# Interface substitutions in a minibinder against an Imm52 family immunity protein

The starting design is a helical minibinder of 65 residues, modelled against an Imm52 family immunity protein from Roseivirga. Its third helix lies across the target's β-strands, while its second helix and C-terminal loop reach the surrounding target loops. All structures and binding outcomes described here are computed predictions, and none comes from an assay.

Target sequence, which may be one domain of the protein: MDKQVGSVSAIWMSDQKTTISECSKKVLSFLELLKQHNPDLFGRWYEKGRSKKDALKKEVKLDEMYFYGNLSKNWDKKFDDLGARISYWNGHEDESESASIGFTIGAYGIKSFNKNSCVVSLPKGSDFYRSKENQDALISLFDNYWSPNRLLVDGEEV

Starting binder sequence: MSEEDKKLLEELKNLLKEAVKTGHIERAELIKARSIIEEIKSEEVKKKAENLLVQAIAKEKFYDD

Backbone model:
């Protein structure tokens, strides 16, 4: 198909508290699967923060202890049930190659206030995601991995 | 759409407008956004509001210039 996908998002709720260690493993395993799906786009990540210059100094290591440290640093210090928000950028400034991913993970509770999410923002004009097969593979990866309560493609529920 | 839900959705849009400009949602703003969403009565409107919040979080950018 010729329609491009710009983002895929999973939203889920957890009724039980999860540990930083469990969240670290989930982030690592997902990023490894994402790398297998598209290694050129998702093979290297940098911590988003104040600037792209600073981000390029903070390359993400695909390592459980790295994510433990990153999640611990970003874990909400006041409201334990909010978990952590972390964001990564693939280091490509060119719009056609630039991708980012954000996680809200470790939140718990049944109320809408305490939802987890994983969102990937895809490059604009990517030939790879003009392919229906590649779109469906990515969407299925999100759906199968997160088993989300809600799955969004370009902000629209599927 | 009820007038109250319409006002809540507009309040949310205004809150998120600043996040799009700066690329960052402060924790207090995130909590407030989720509180606004919880007050929405129509489930259809609540889902739309949540989609707006998720998209704003996904587009969170570098907050220097």
């Amino acid at each position: 198909m010729d329609k491009q996908v710009g983002s895929v998002s999973a939203i889920w709720m957890s009724d039980q508290k999860t540990t930083i260690s469990e969240c670290s493993k989930k982030v690592l395993s997902f990023l490894e699967l994402l790398k297998q799906h598209n290694p050129d786009l998702f093979g290297r990540w940098y911590e988003k923060g104040r600037s792209k210059k600073d981000a390029l100094k903070k390359e993400v290591k695909l390592d459980e202890m790295y994510f433990y440290g990153n999640l611990s640093k970003n874990w909400d210090k006041k409201f334990d049930d909010l978990g952590a928000r972390i964001s990564y950028w693939n280091g490509h400034e060119d719009e056609s190659e630039s991708a980012s991913i954000g996680f809200t993970i470790g939140a718990y509770g049944i109320k809408s206030f305490n939802k987890n999410s994983c969102v990937v923002s895809l490059p604009k004009g990517s030939d790879f995601y003009r392919s229906k097969e590649n779109q469906d593979a990515l969407i299925s990866l999100f759906d199968n991995y997160w088993s989300p309560n809600r799955l969004l493609v370009d902000g629209e529920e599927v | 759409m009820s007038e109250e839900d319409k006002k809540l959705l507009e309040e949310l849009k205004n809150l998120l407008k600043e996040a799009v400009k700066t690329g960052h949602i402060e924790r207090a703003e995130l909590i407030k956004a989720r509180s606004i969403i919880e007050e929405i009565k129509s489930e259809e409107v609540k889902k739309k509001a949540e989609n707006l919040l998720v998209q704003a979080i996904a587009k969170e950018k570098f907050y220097d210039d």

On binder helix 2, Arg27 pairs with target Asp76, Ile31 rests against target Phe79 and Phe113, and Arg34 also meets target Phe113. On helix 3, Glu50 forms salt bridges with target Lys115 and Arg150, while Asn51 and Val54 lie against target Leu152 and Ile11, respectively. In the binder's C-terminal loop, Glu60 pairs with target Arg85, and Phe62 and Tyr63 cover the target loop around Gly49.

Substitutions always refer to the binder. Each design is made from, and compared with, the parent sequence, meaning the best design up to that point.

## Helix 2 and the target loop around Asp76

The first design combines Arg27Lys with Gln55Leu and is predicted to be neutral. Lys27 keeps the salt bridge to target Asp76 but loses the packing that arginine provides there. On helix 3, Leu55 touches target Gly155, as glutamine does, and extends to target Asp154. Elsewhere, binder Glu38 meets target Lys111, and the backbone of binder Ala58 gains a hydrogen bond to target Ser121. These additions bring no evident net advantage, and the starting design remains the parent sequence.

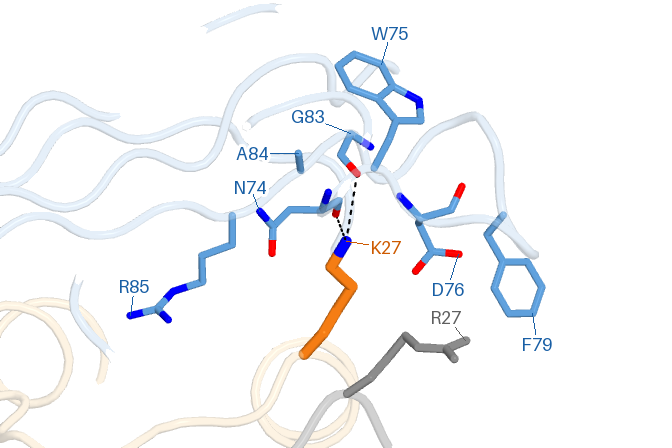
Arg27Lys near target Asp76, Phe79 and Arg85, with the old side chain in gray, the new one in orange and target residues in blue. These views use one predicted model apiece and draw its polar contacts as dashes; the discussion ignores those that don't recur across predictions.

Pairing Ile25Ala with Arg27Asn leaves predicted affinity essentially unchanged. Binder residue 25, in the loop before helix 2, hydrogen-bonds to target Arg85 through its backbone, which alanine can do as well as isoleucine. Asn27 exchanges the salt bridge with target Asp76 for a hydrogen bond, suggesting that an uncharged polar partner can suffice here. Neither substitution is kept.

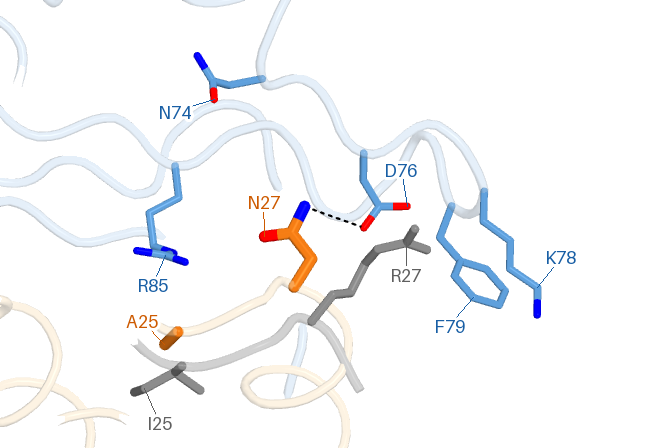
Ile25Ala and Arg27Asn, shown with target Asp76, Lys78, Phe79 and Arg85.

Ile31Tyr is predicted to have no appreciable effect on binding. It places a larger, aromatic side chain where isoleucine contacts target Phe79 and Phe113. Such neighbours could in principle suit a ring, but the modelled complex is too uncertain to show whether tyrosine engages them. The parent sequence retains Ile31.

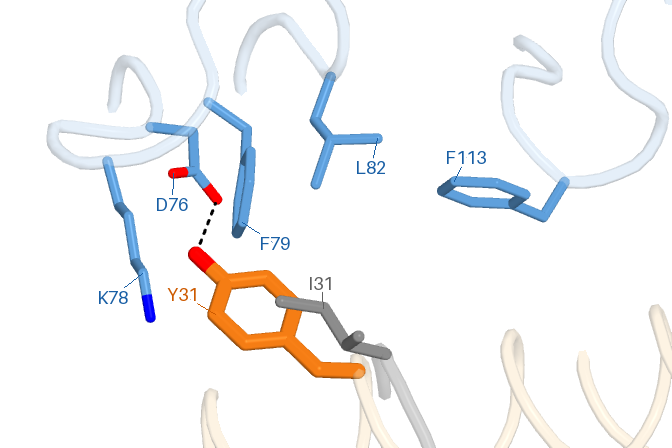
Ile31Tyr beside target Phe79, Leu82 and Phe113.

## Helix 3 and the C-terminal loop

With Glu50Tyr, the design is predicted to bind more weakly. The original glutamate lies along target Lys115 and forms salt bridges with it and with target Arg150. Tyrosine has no negative charge to offer this basic patch, which is a plausible cause of the decline, although the variant cannot be placed reliably on the target. Glu50 stays.

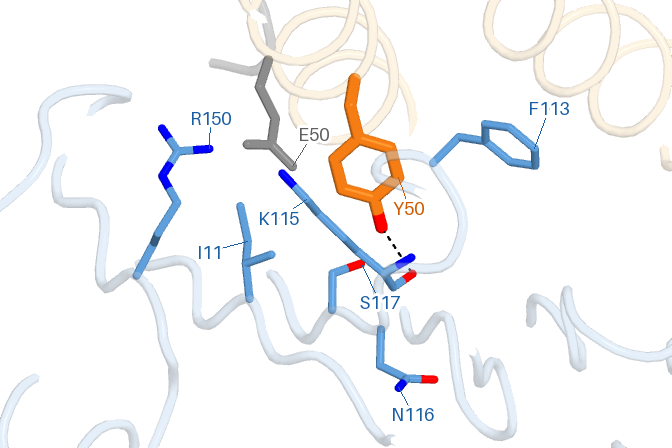
Glu50Tyr with target Ile11, Lys115 and Arg150.

Glu60Asp and Tyr63Trp together are predicted to be neutral. In the parent sequence, Glu60 pairs with target Arg85 and bonds through its backbone to target Lys48. Binder Tyr63 lies against target Gly49 and Arg50, sharing a backbone hydrogen bond with the former. The substitutions preserve an acid and an aromatic ring, which may be why they are tolerated, but their own contacts are unresolved. The pair is not carried forward.

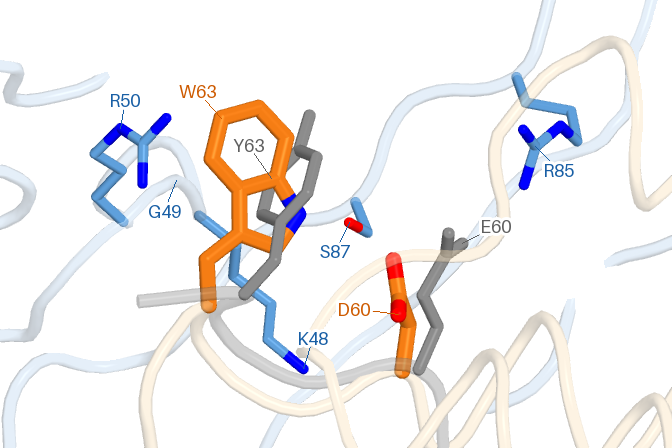
Glu60Asp and Tyr63Trp near target Lys48, Gly49, Arg50 and Arg85.

Predicted affinity holds steady with Gln55Thr. Glutamine at this helix 3 position rests on target Gly155, whereas the shorter threonine only grazes it, and the backbone of binder Ala58 picks up a hydrogen bond to target Ser121. Taken with the earlier leucine variant, this suggests that little depends on the side chain at position 55. The parent sequence is unchanged.

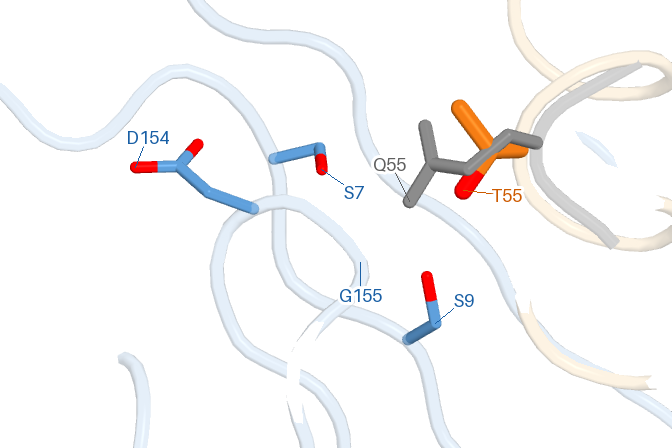
Gln55Thr alongside target Ser7, Ser9, Asp154 and Gly155.

The combination of Ile25Lys and Lys61Ala is predicted to be deleterious. Both positions lie in binder loops: Ile25 bonds to target Arg85 through its backbone, and Lys61 makes only glancing contact with target Lys48. A new lysine near target Arg85 might be repelled in a way that the earlier alanine is not. However, no dependable structure supports this idea, and either substitution could be responsible. Both are dropped.

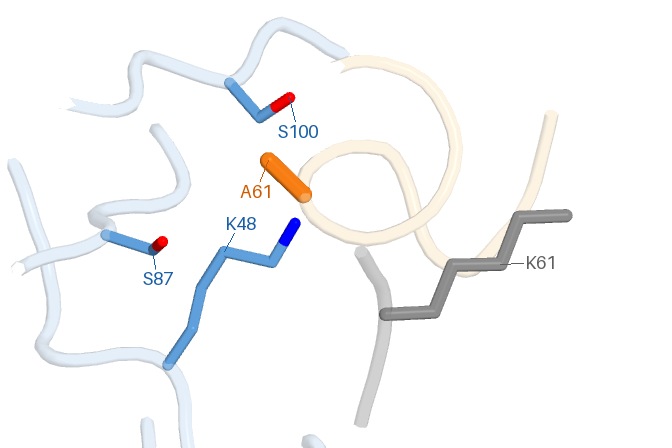
Lys61Ala, with the variant laid onto the earlier design's pose, near target Lys48, Ser87 and Ser100.

When Glu50His accompanies Phe62Ile, predicted affinity decreases. Histidine removes the negative charge facing target Lys115 and Arg150. Isoleucine replaces a ring that nestles against the target stretch from Lys48 to Lys52, along with target Ala55 and Trp89. Lost charge pairing and reduced packing are both credible explanations, but they cannot be separated, and the new binding geometry is uncertain. The design is set aside.

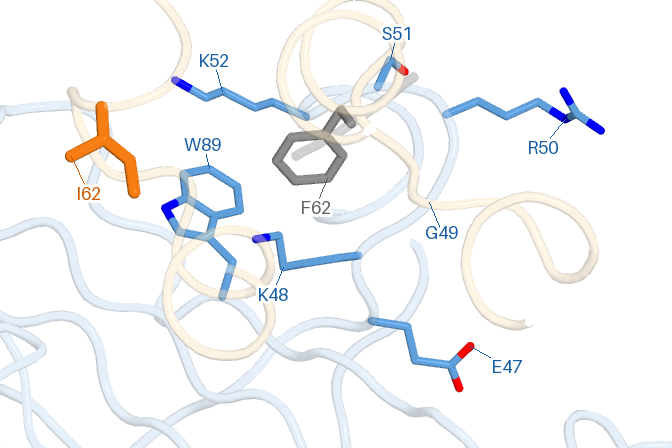
Phe62Ile, superimposed on the earlier design's pose, with target Glu47 through Lys52 and Trp89.

Asn51Gln with Phe62Tyr is predicted to diminish binding. Binder Asn51 contacts target Leu152 and hydrogen-bonds to target Arg150 and the backbone of target Gly155. Glutamine lengthens that side chain by a methylene, while tyrosine adds a hydroxyl to the well-surrounded ring at binder position 62. Either site may have little room for extra atoms, though the model gives no trustworthy arrangement in which to check. Neither change is adopted.

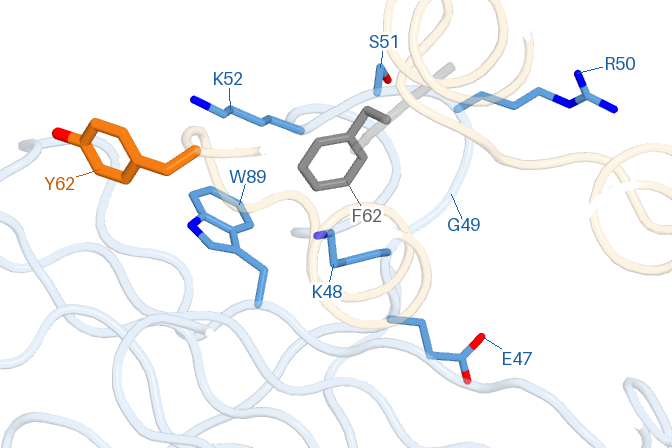
Phe62Tyr, overlaid on the earlier design's pose, beside target Lys48, Gly49, Lys52 and Trp89.

The Val54Ile design is predicted to bind about as tightly as the parent sequence. Valine on helix 3 sits against target Ile11, and isoleucine keeps that contact while also reaching target Leu152. The backbone hydrogen bond from binder Ala58 to target Ser121 appears here too. This hydrophobic patch on the strands seems to accept a slightly larger side chain without rewarding it, and Val54 remains.

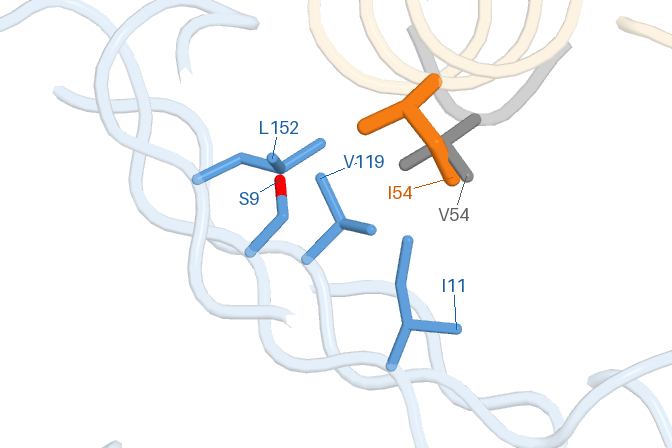
Val54Ile against target Ser9, Ile11, Val119 and Leu152.

Introducing Glu50Leu and Asn51Asp together lowers predicted affinity. Leucine cannot form the glutamate's salt bridges to target Lys115 and Arg150, and aspartate lacks the amide donor with which asparagine can bond to the backbone of target Gly155. The variant's contacts cannot be assigned with confidence, but an acid at position 51 apparently does not make up for these changes. Like the tyrosine and histidine variants, this one is consistent with a need for negative charge at position 50, and it is discarded.

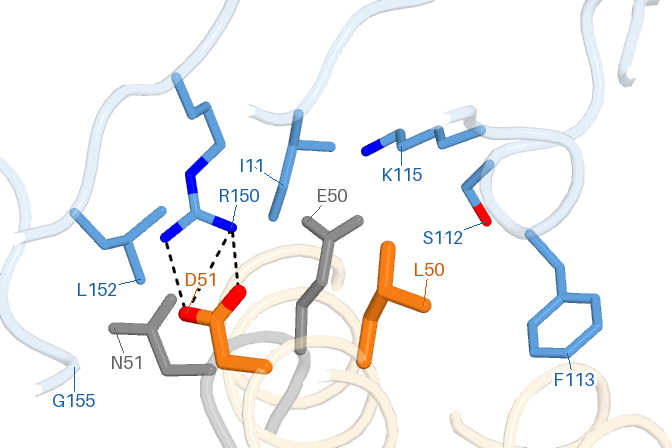
Glu50Leu and Asn51Asp among target Lys115, Arg150, Leu152 and Gly155.

Tyr63His is predicted to be neutral. Histidine preserves the backbone hydrogen bond with target Gly49 and the contact with target Arg50, but no longer packs against that glycine. Next to it, binder Asp64 comes to rest on target Ser51. Because the hydrogen bond uses main-chain atoms, a smaller ring can plausibly serve as well. The parent sequence keeps its tyrosine.

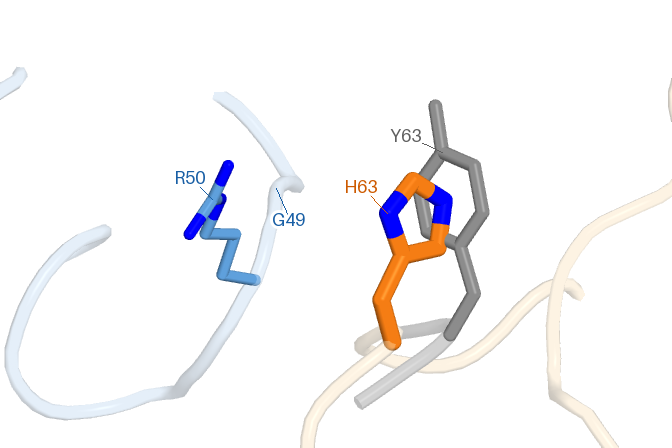
Tyr63His next to target Gly49 and Arg50.

A design carrying Ile31Ala and Tyr63Gln shows no clear change in predicted binding. Alanine removes most of the side chain facing target Phe79 and Phe113, and glutamine removes the ring lying on target Gly49 and Arg50. How this variant sits is unclear, but the outcome suggests that neither large side chain is essential. The starting design is still the parent sequence.

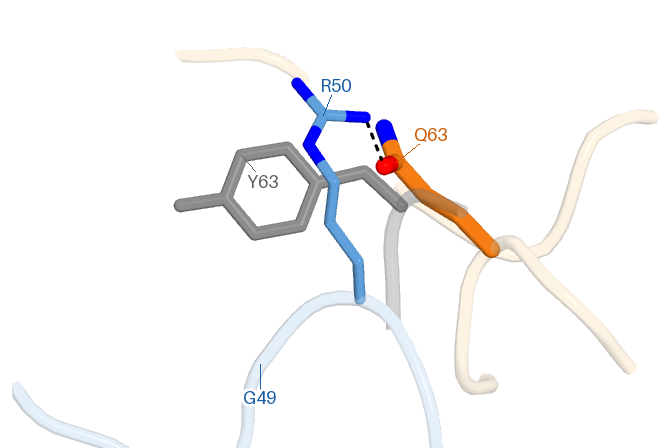
Tyr63Gln with target Gly49 and Arg50.

## The target's Phe113 loop and neighbouring strands

With Arg34Leu and Ile57Gln, the design is predicted to bind far more tightly. On helix 2, Arg34 lies against target Phe113 and hydrogen-bonds to its backbone; leucine gives up the bond but keeps the packing. On helix 3, Ile57 has no consistent target contact, whereas glutamine brushes target Arg85 and Thr104.

Other contacts shift as well. Binder Ile37 now meets target Ser112, and binder Glu38 contacts target Lys111 and bonds to the backbone of target Ser112. In exchange, binder Arg27 and Ala58 lose their packing against target Asp76 and Val119, respectively, and binder Glu60 loses its backbone bond to target Lys48.

A compact, uncharged leucine may let helix 2 settle against a loop that presents a phenyl ring among lysines, and glutamine may suit the polar strand surface better than isoleucine. Neither substitution is examined alone, so the large gain belongs to the pair. This design becomes the parent sequence.

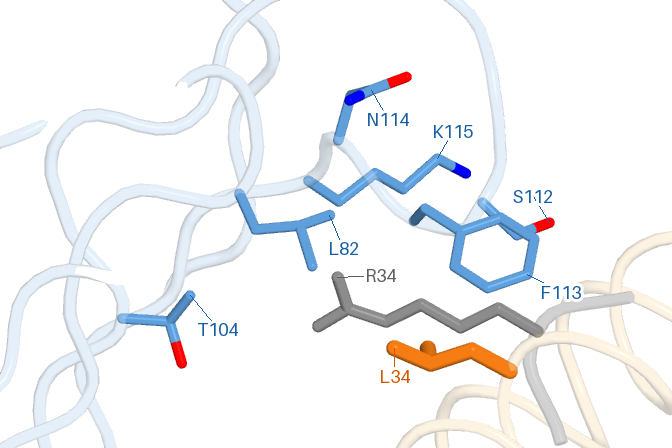
Arg34Leu beside target Leu82, Ser112, Phe113 and Lys115.

Adding Asn51Thr is predicted to boost binding. Threonine keeps the hydrogen bond to target Arg150 and the contact with target Leu152, and it packs against target Gly155 where asparagine bonds to the backbone. Binder Gln55 loses its own contact with that glycine, while binder Tyr63 gains one with target Glu93. A short side chain bearing both a hydroxyl and a methyl group may fit this partly polar, partly hydrophobic site especially well. Thr51 joins Leu34 and Gln57 in the parent sequence.

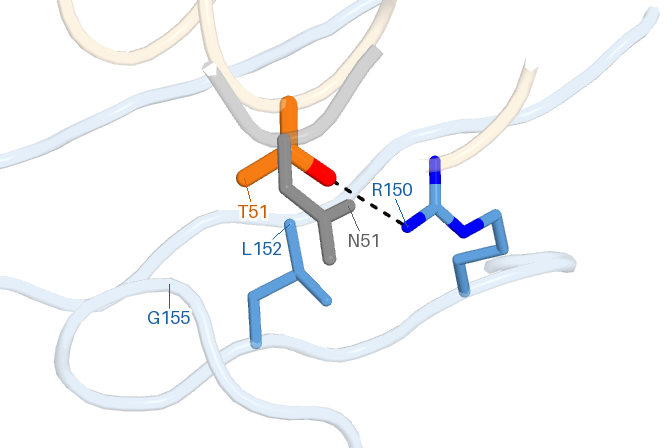
Asn51Thr with target Arg150, Leu152 and Gly155.

## The N-terminal part of helix 2

Ile31Leu is predicted neither to boost nor to diminish binding. In the current parent sequence, isoleucine contacts target Phe79; leucine contacts target Phe113 instead, and binder His24 loses its packing against target Lys48. Trading one aromatic neighbour for another seems to be an even exchange, in keeping with the tolerance of tyrosine and alanine here. Ile31 is retained.

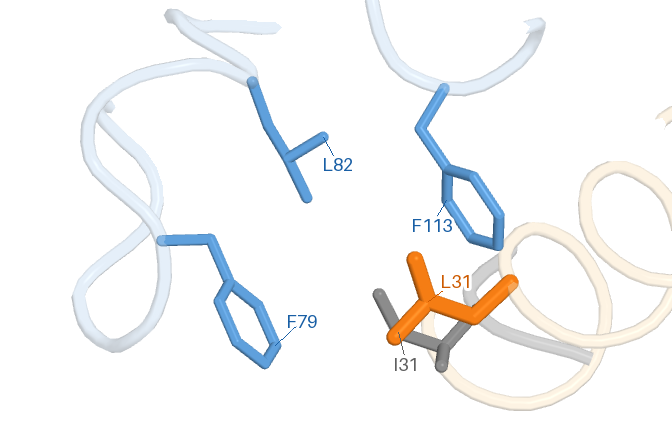
Ile31Leu near target Phe79, Leu82 and Phe113.

Glu29Thr leaves predicted affinity about where it is. Neither glutamate nor threonine makes a persistent contact with the target from this helix 2 position, which probably explains why removing the charge matters so little. The substitution is not taken up.

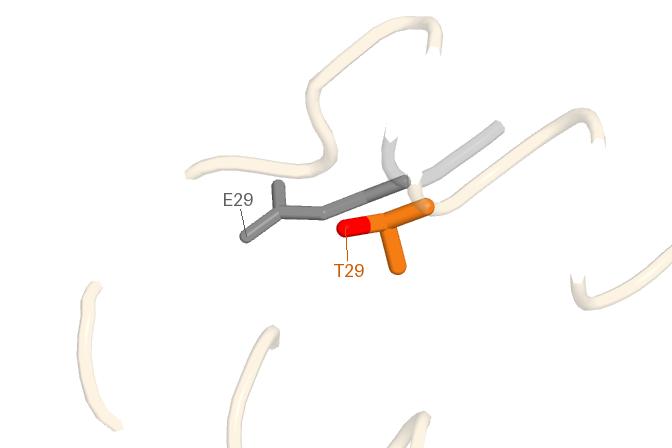
Glu29Thr, with no target residue close enough to be drawn.

## The assembled interface

The best design overall carries Arg34Leu, Asn51Thr and Ile57Gln. It is predicted to bind far more tightly than the starting design, and its interface is modelled with confidence.

Final binder sequence: MSEEDKKLLEELKNLLKEAVKTGHIERAELIKALSIIEEIKSEEVKKKAETLLVQAQAKEKFYDD

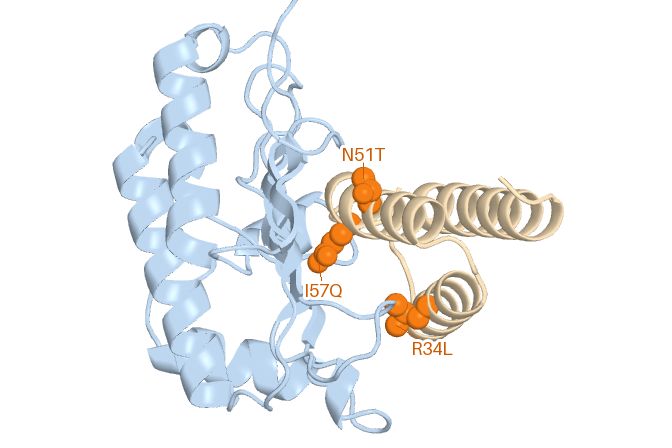
The whole final complex, with the target in pale blue, the binder in pale orange and side chains that differ from the start as orange spheres.

In this complex, binder Gln57 is more closely engaged than when first introduced. It lies against target Arg85 and Gly102 and hydrogen-bonds to target Ser87 and the backbones of target Ile86 and Phe103. Binder Phe62 now rests on target Ser87, Tyr88, Trp89 and Ser100, and binder Glu60 pairs with target Lys48 as well as Arg85.

The predictions favor a helix 3 that matches the mixed chemistry of the target's strands and adjoining loops. This means glutamate at binder position 50 for target Lys115 and Arg150, threonine at 51 beside target Arg150 and Leu152, and valine or isoleucine at 54 over target Ile11. They also favor hydrophobic Leu34 against target Phe113 together with polar Gln57 near target Ser87, a combination supported only as a pair. Around these positions, they are consistent with keeping phenylalanine at 62, an acid at 60, and a basic or hydrogen-bonding residue at 27 for target Asp76. Binder positions 29, 31, 55 and 63 accept the alternatives examined with little predicted effect.

The clearest change to avoid is removal of the acid at binder position 50. The predictions also argue for caution over replacing Phe62, placing glutamine or aspartate at 51, or combining Ile25Lys with Lys61Ala, although each of these warnings rests on designs with paired substitutions.